Variants of a minibinder against an Hpt domain protein

The target is an Hpt domain protein from an unclassified Methyloversatilis: MPPDSDIAANPVIDAVRIDDLRALLGDALDDILRTWLEDAPAGLAAARRAGQAGEPDALIKAIHGVKGSAGNVGAIELSEVSGVLERRLKRADPALDLDAELTRLDTCYTRAACHIRTLIRS

The starting design is a minibinder of 94 residues: SYKELAKMAIEVAKQMSDEQIDLLHELLHSLDYDPENEEHKEILKEVKNGDEELLEKAEKLADFVYENDINAGAVYLLLKGVGEYYRRKKAENQ

Backbone model:
């Protein structure tokens, strides 16, 4: 099964979303982007801690938060991969390798963060 | 719409401290805010610390988030980022 056949379909950043946010928020967008860069790693760390503690409800909530905040700033790859993980967690998918999936989210964050840093103007 | 959410968040975040924003986020995210839950309503009143106009704006935002099933993490990001922007701008004018 080649689940990675769709790799090229997901951009890291939704440029239209970023442009819409800039038009709406002006310079305040820079502070929102900096806030996301700072808080998203804490959200991913909270997910990893919940997984290590065997706390599935806390894990799902942490992943749900990462999905939402990433989507908000246009980090669409991270948001979509987080959404897939959230759905698998909710149905208790027995094939889930949680450590591998959380590492995948860390990689998505790193890619998104590199792009987001180039968008901050102040 | 997202524009309406952002406008509500701006009105609230201008007047809130980081601690008030964190408490509001905890209510929305960790406690799964429910406007029919009286304990949640009492927590919301504590966020405003007696400012009735701010209470009304925060309650409107919380109800809007609930009614539209809006992601609490997205709301938090707006509140915190806008709040930081206005605090920084105030400091620059001093």
């Amino acid at each position: 099964m080649p689940p990675d056949s769709d790799i090229a379909a997901n951009p890291v950043i939704d440029a239209v979303r970023i442009d819409d946010l800039r038009a709406l928020l002006g310079d305040a967008l820079d502070d929102i982007l900096r806030t996301w860069l700072e808080d998203a790693p804490a959200g991913l760390a909270a997910a990893r801690r919940a997984g290590q503690a065997g706390e599935p409800d806390a894990l799902i909530k942490a992943i749900h938060g990462v999905k939402g905040s990433a989507g908000n700033v246009g980090a669409i790859e991270l948001s979509e991969v987080s959404g897939v993980l959230e759905r698998r967690l909710k149905r208790a998918d027995p094939a889930l390798d949680l450590d591998a999936e959380l590492t995948r989210l860390d990689t998505c964050y790193t890619r998104a963060a590199c792009h987001i840093r180039t968008l901050i103007r102040s | 719409s997202y524009k309406e959410l952002a406008k509500m968040a701006i009105e609230v975040a201008k007047q809130m401290s980081d601690e008030q924003i964190d408490l509001l986020h905890e209510l929305l995210h960790s406690l799964d805010y429910d406007p029919e839950n009286e304990e949640h309503k009492e927590i919301l009143k504590e966020v405003k610390n007696g400012d009735e106009e701010l209470l009304e704006k925060a309650e409107k935002l919380a109800d809007f988030v609930y009614e539209n099933d809006i992601n609490a993490g997205a709301v938090y990001l707006l509140l915190k980022g806008v709040g930081e922007y206005y605090r920084r701008k105030k400091a620059e004018n001093q």

The site lies on the target's helices. It has a hydrophobic patch (Leu21, Leu24, Leu25, Ile32, Trp36), an acidic stretch around Thr35 (Asp27, Asp31, Glu38, Asp39), and a run of small or polar residues from His64 to Asn72. The target's Arg17 and Lys61 supply positive charge.

In the starting design, binder helix 1 rests on the target's leucines, while the end of helix 2 and the loop after it meet the target's Lys61. The binder's Asn71, in a loop, hydrogen-bonds to the target's His64, and binder helix 5 lies along the acidic stretch. The structures and binding effects described here may be plausible, but all are computed and none is measured. Each step mutates the best design so far, called the template.

Step 1 pairs Tyr2Val with Lys80Ser. Bottom line: much poorer predicted binding. In the template, Tyr2 on helix 1 lies against the target's Leu21 and hydrogen-bonds to its Asn72, while Lys80 on helix 5 rests on the target's Thr35 and forms a salt bridge with its Asp39. The variant cannot be placed reliably on the target. Both new side chains may be too short for those contacts, but their effects cannot be separated.

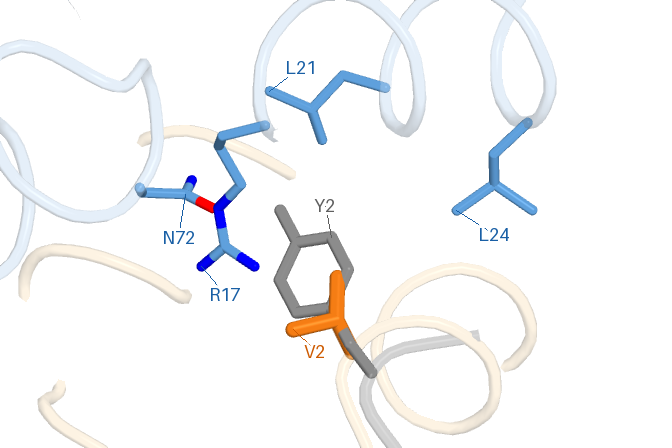
Tyr2Val laid onto the template's pose, with the old side chain in gray, the new one in orange and the target's Arg17, Leu21, Leu24 and Asn72 in blue. These views use one predicted model apiece and draw its polar contacts as dashes; some don't hold up in repeat predictions, and the text doesn't count them.

Step 2 is the Arg88Tyr variant — drop; it is predicted to bind the target far worse. Arg88 on helix 5 forms a salt bridge with the target's Asp31, despite sitting near the like charge of the target's Arg34. With tyrosine, no dependable complex emerges, which suggests that the bridge is worth more than any relief from repulsion.

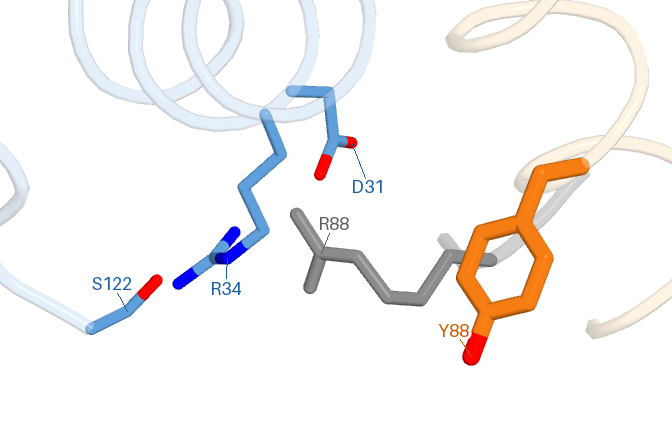
Arg88Tyr, shown with the target's Asp31 and Arg34.

In step 3, Tyr2Glu and Ser30Ile, applied together, yield a tighter predicted binder. Binder position 2 gives up the target's Leu21 and Asn72 for a salt bridge with its Arg17. Position 30 on helix 2 only grazes the target's Lys61, as serine or as isoleucine. The new charge pair is the likelier cause, though it is not tested alone. Both mutations enter the template.

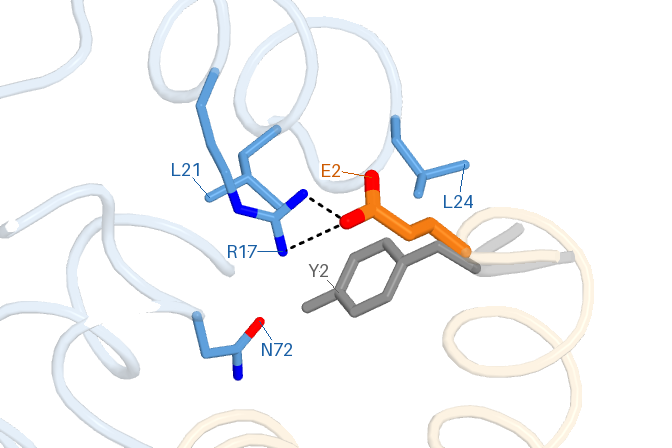
Tyr2Glu, with the target's Arg17, Leu21, Leu24 and Asn72.

Bottom line on step 4, Tyr85Ile: much poorer binding is predicted. The Tyr85 ring on helix 5 lies across the target's Asp27, Ala28 and Asp31, whereas the variant has no trustworthy bound position. A shorter, branched side chain probably cannot cover this surface as the flat ring does.

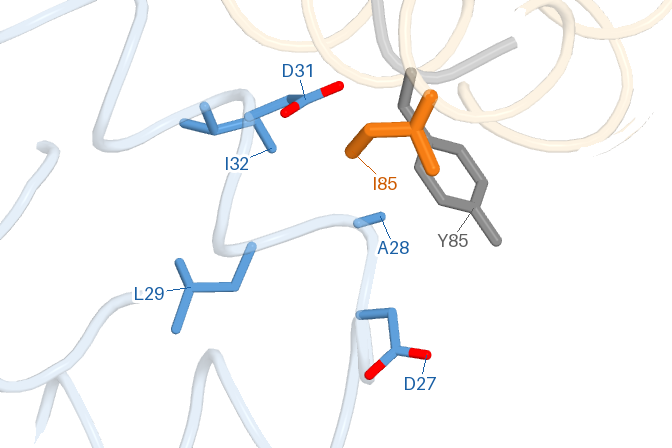
Tyr85Ile beside the target's Asp27, Ala28, Asp31 and Ile32.

Step 5 is the Leu77Thr and Gly81Leu variant — drop; its modelled binding is far worse. On helix 5, Leu77 nestles among the target's Ile32, Thr35, Trp36, Ser69, Asn72 and Val73, and Gly81 just brushes the target's Asp31, Ile32 and Thr35. How the variant would dock is uncertain. Threonine may be too polar for the hydrophobic patch, or leucine too bulky where glycine lets the helices approach, or both.

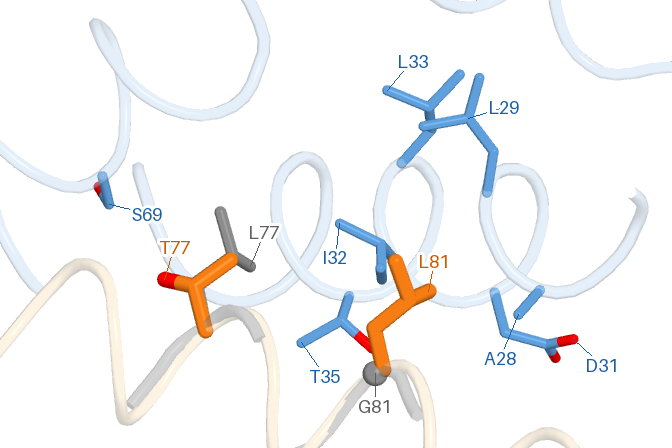
Leu77Thr and Gly81Leu laid onto the template's pose, with the target's Asp31, Ile32, Thr35 and Ser69.

In step 6, Arg88Gly yields a far looser binder in the prediction. Glycine has no side chain to pair with the target's Asp31, and no convincing complex forms. It may also destabilize helix 5, but the similar result with tyrosine points to the missing salt bridge.

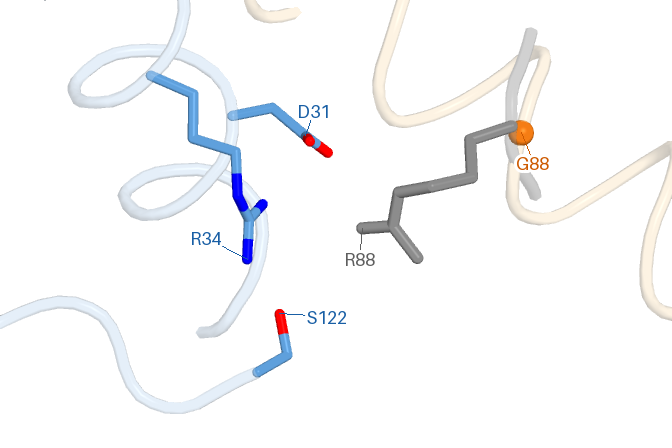
Arg88Gly, with the target's Asp31 and Arg34.

Bottom line on step 7, Tyr85Gln with Arg88Thr: much poorer computed binding. The pair removes both the ring that covers the target's Asp27 and Ala28 and the charge that pairs with its Asp31. The variant's placement is unreliable, and either loss could be responsible.

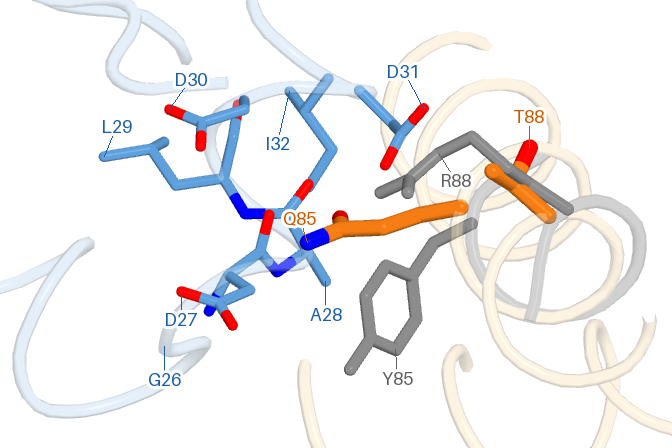
Tyr85Gln and Arg88Thr laid onto the template's pose, with the target's Asp27, Ala28 and Asp31.

Step 8 is the Leu77Tyr variant — drop; it is expected to bind worse. Tyrosine keeps the target's Thr35, Trp36 and Ser69 and reaches its Asp39, but loses its Ile32 and Asn72. The binder's Lys80 also loses its salt bridge to that aspartate. The larger ring, with its polar tip, seems to fit this spot less well than leucine.

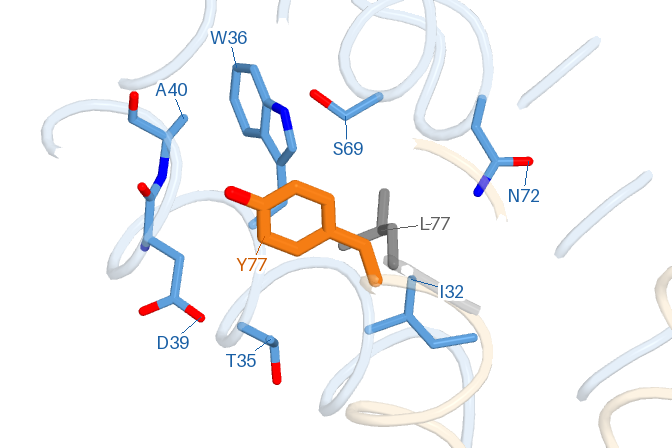
Leu77Tyr among the target's Ile32, Thr35, Trp36, Asp39 and Ser69.

In step 9, Glu84Arg, applied to the template, yields a tighter predicted binder. Glu84 on helix 5 hardly reaches the target's Asp31 and Thr35. Arginine hydrogen-bonds to that threonine and forms a salt bridge with the target's Glu38. Reversing the charge opposite an acidic surface plausibly turns repulsion into attraction. Although the binder's Leu77 slips away from the target's Val73, the mutation is carried forward.

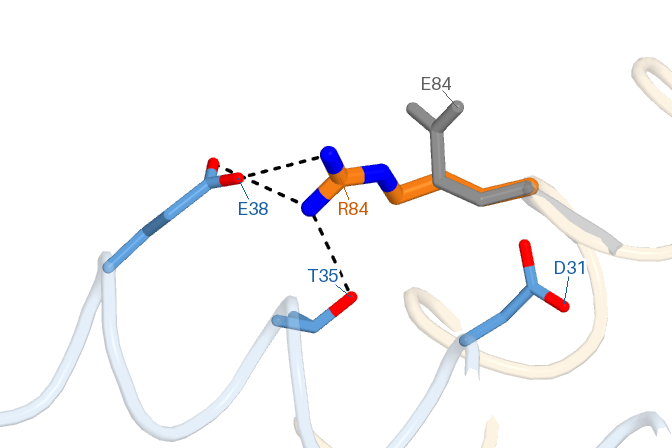
Glu84Arg, with the target's Asp31, Thr35 and Glu38.

Bottom line on step 10, Asn71Asp with Arg88Lys: poorer predicted binding. Asn71 hydrogen-bonds to the backbone and side chain of the target's His64; aspartate, lacking the amide donor, only skims that residue. Lys88 keeps the salt bridge to the target's Asp31, which the binder's Arg84 now joins. Elsewhere, the binder's Asp32 and Lys80 lose their salt bridges, and its Ala74 loses a backbone hydrogen bond to the target's Asn72. The contacts implicate position 71 without clearing position 88.

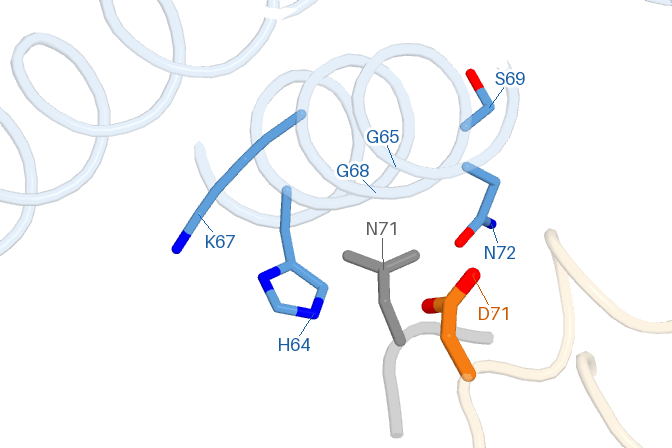
Asn71Asp beside the target's His64, Gly68 and Asn72.

Step 11 is the Arg84His and Arg88Lys variant — drop; it is computed to bind far worse. Histidine keeps the hydrogen bond to the target's Thr35 but, being shorter and mostly neutral, makes no salt bridge with its Glu38. Lys88 again pairs with the target's Asp31. The lost bridge is the visible change, though lysine may also be a poorer substitute than its contacts suggest.

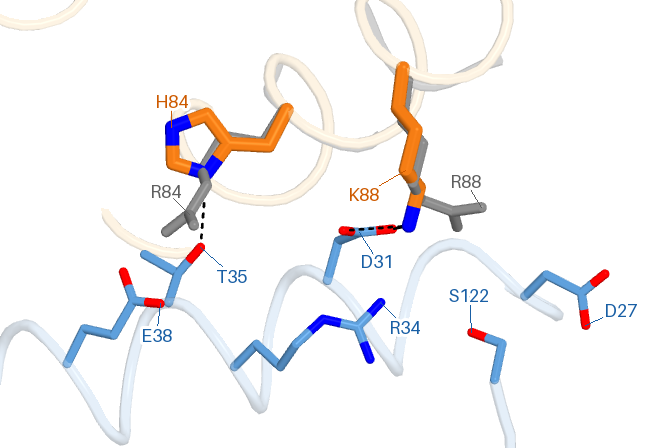
Arg84His and Arg88Lys, with the target's Asp31, Arg34, Thr35 and Glu38.

In step 12, Leu77Val and Val82Leu together yield a tighter modelled binder. Val77 sits against the target's Thr35, Trp36 and Asp39, letting go of its Ile32 and Ser69. Further along helix 5, Leu82 settles onto that isoleucine, which Val82 scarcely reaches, so the two mutations may complement each other. The binder's Tyr76 gains contact with the target's Asp39, while the binder's Lys80 salt bridge, Ala74 backbone hydrogen bond and some Asn71 packing are lost. Both mutations join the template.

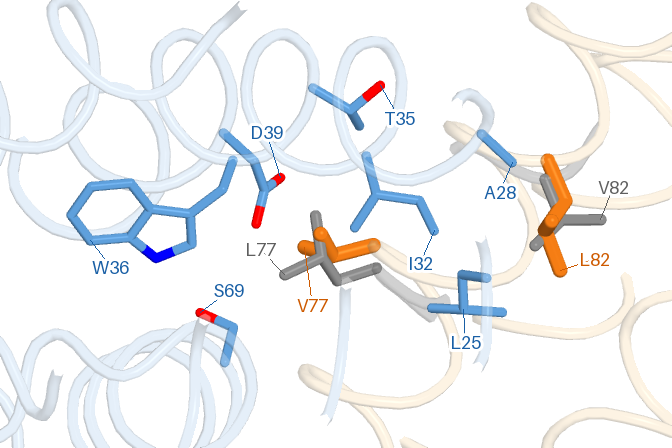
Leu77Val and Val82Leu, with the target's Ile32, Thr35, Trp36 and Asp39.

Bottom line on step 13, Lys3Leu with Ala74Ser: poorer binding is expected. On helix 1, Lys3 lies against the target's Leu24, which leucine only grazes. On helix 5, Ser74 stays against the target's Asn72 and adds a hydrogen bond to the backbone of its Gly68. The cost may come from the lost packing or from taking a hydroxyl out of water; either way, an added hydrogen bond does not guarantee a gain.

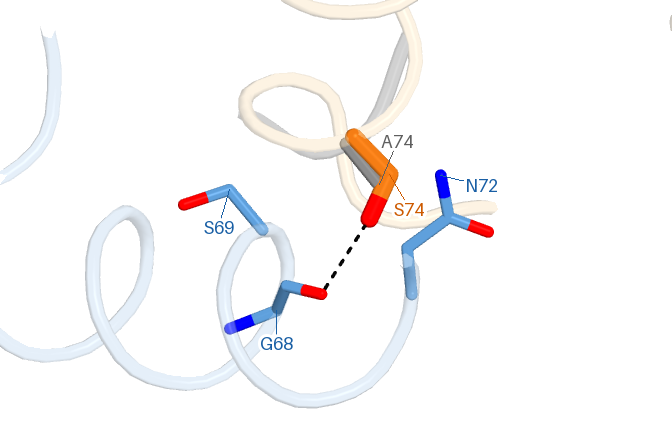
Ala74Ser beside the target's Gly68, Ser69 and Asn72.

Step 14 is the Asn71Gln variant — drop; predicted binding is worse. Glutamine still hydrogen-bonds to the side chain of the target's His64 but no longer to its backbone, and the binder's His29 loses its bond to the backbone of the target's Lys61. With the amide unchanged, the extra length probably upsets the loop's fit.

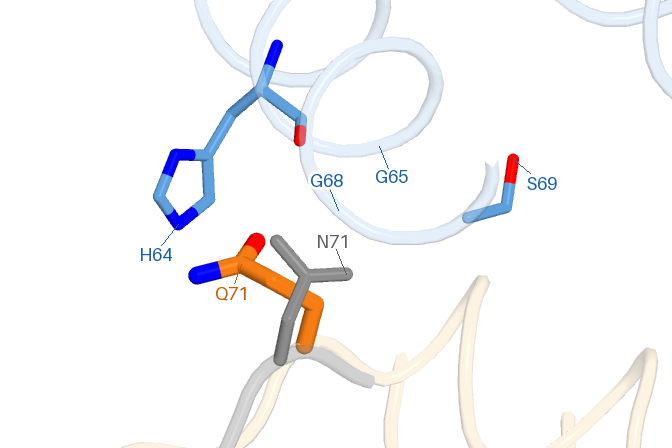
Asn71Gln, with the target's His64, Gly65 and Gly68.

In step 15, Glu2Asp yields a binder predicted to be about equivalent to the template. The shorter acid keeps the salt bridge with the target's Arg17, suggesting that charge matters more than reach here. The template retains Glu2.

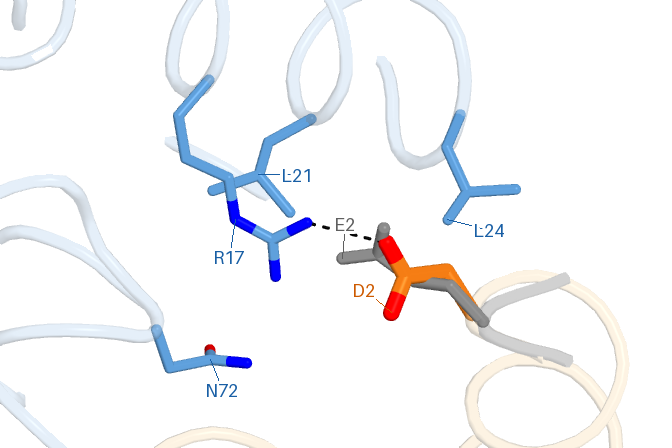
Glu2Asp, with the target's Arg17, Leu21 and Leu24.

Bottom line on step 16, Lys48Val: improved predicted binding. Position 48 is on binder helix 3, and neither side chain makes lasting contact with the target, so the contacts do not explain the gain. Val48 enters the template.

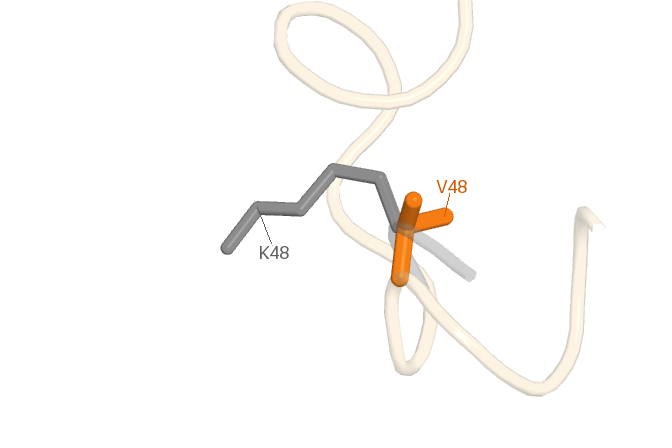
Lys48Val, with no target residue near enough to be drawn.

Step 17 is the His29Asn variant — no clear gain or loss is predicted. On helix 2, asparagine still rests against the target's Lys61 and hydrogen-bonds to it through the binder's backbone. Histidine's additional bond to the backbone of that lysine disappears, apparently at little cost. His29 stays in the template.

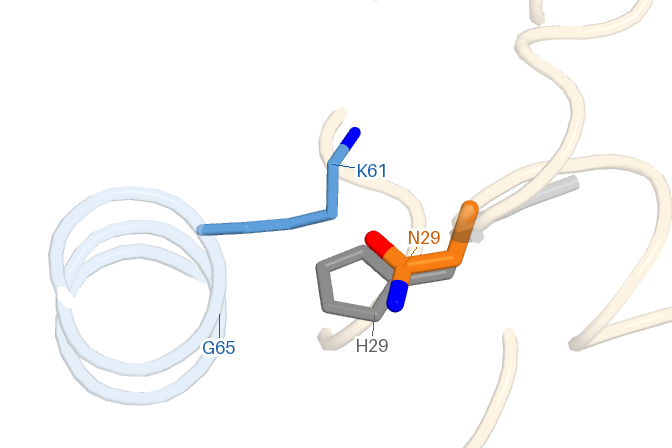
His29Asn beside the target's Lys61 and Gly65.

In step 18, Tyr85Lys, applied to the template, yields a looser modelled binder. Lysine keeps contact with the target's Ala28 and Asp31 but loses its Asp27, and forms no salt bridge with either acid. A flexible chain appears to cover this surface less well than a ring, even with a complementary charge.

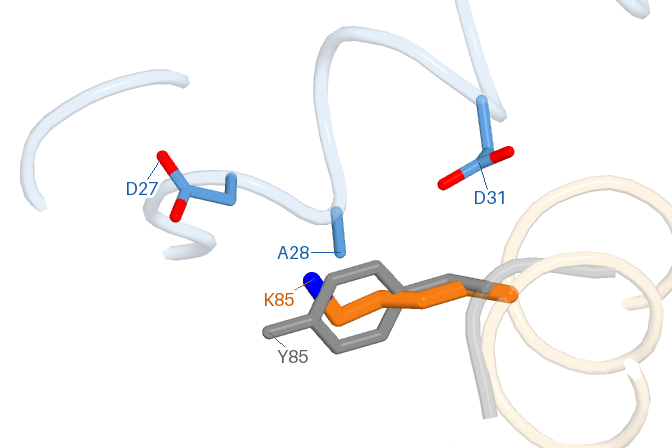
Tyr85Lys, with the target's Asp27, Ala28 and Asp31.

Bottom line on step 19, Glu2Gly with Tyr85Arg: much poorer predicted binding. Glycine loses the salt bridge to the target's Arg17 and most of the contact with its Leu24. Arg85 touches the same target residues as tyrosine and adds a salt bridge to the target's Asp31, while the binder's Leu78 gains contact with the target's Ile32. The loss at position 2 may dominate, but losing the ring could contribute too.

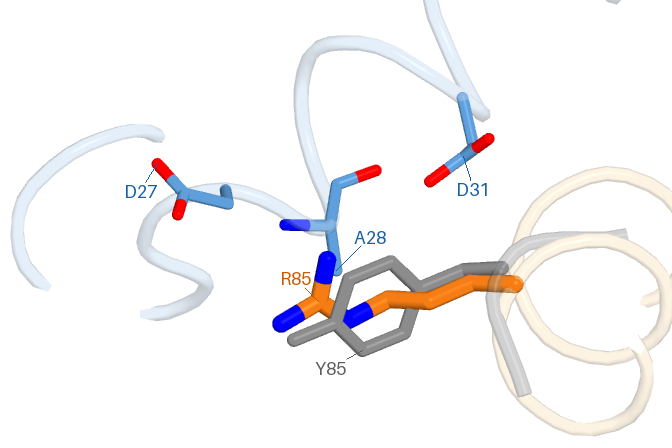
Tyr85Arg beside the target's Asp27, Ala28 and Asp31.

The best design overall is the template from step 16, which is predicted to bind far better than the start. It carries Tyr2Glu, Ser30Ile, Lys48Val, Leu77Val, Val82Leu and Glu84Arg: SEKELAKMAIEVAKQMSDEQIDLLHELLHILDYDPENEEHKEILKEVVNGDEELLEKAEKLADFVYENDINAGAVYVLLKGLGRYYRRKKAENQ

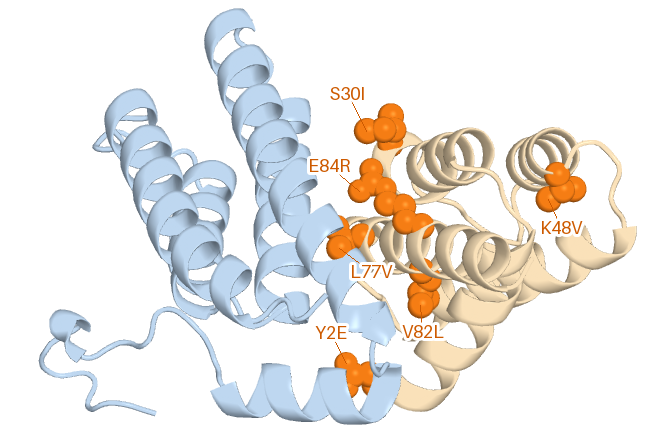
The whole final complex, with the target in pale blue, the binder in pale orange and the side chains that differ from the start as orange spheres.

The predictions favor a binder whose helix 5 carries most of the interface, meeting the target's acids with positive charge. Arg84 pairs with the target's Glu38 and hydrogen-bonds to its Thr35, and Arg88 pairs with the target's Asp31. Between them, binder position 85 does best as tyrosine, spread over the target's Asp27, Ala28 and Asp31. For the hydrophobic patch, the favored combination is aliphatic, with Val77 against the target's Trp36 and Leu82 against its Ile32.

Away from that helix, the predictions favor an acid of either length at binder position 2, facing the target's Arg17, and asparagine at 71, bonded to both the backbone and the side chain of the target's His64. The binder's Lys3 and Ala6 cover the target's Leu24. The binder's Asp32 and position 29, where histidine and asparagine serve about equally, hold the target's Lys61. Valine at binder position 48 is also favored, for no evident reason at the interface.

The mutations to avoid, on these predictions, are those that remove the charge at binder position 88, replace the ring at 85, put a bulky tyrosine at 77 or lengthen the side chain at 71. Valine or glycine at 2, leucine at 3 or 81, aspartate at 71, serine at 74 or 80, threonine at 77, histidine at 84 and lysine at 88 are also suspect, though each appears only alongside another mutation.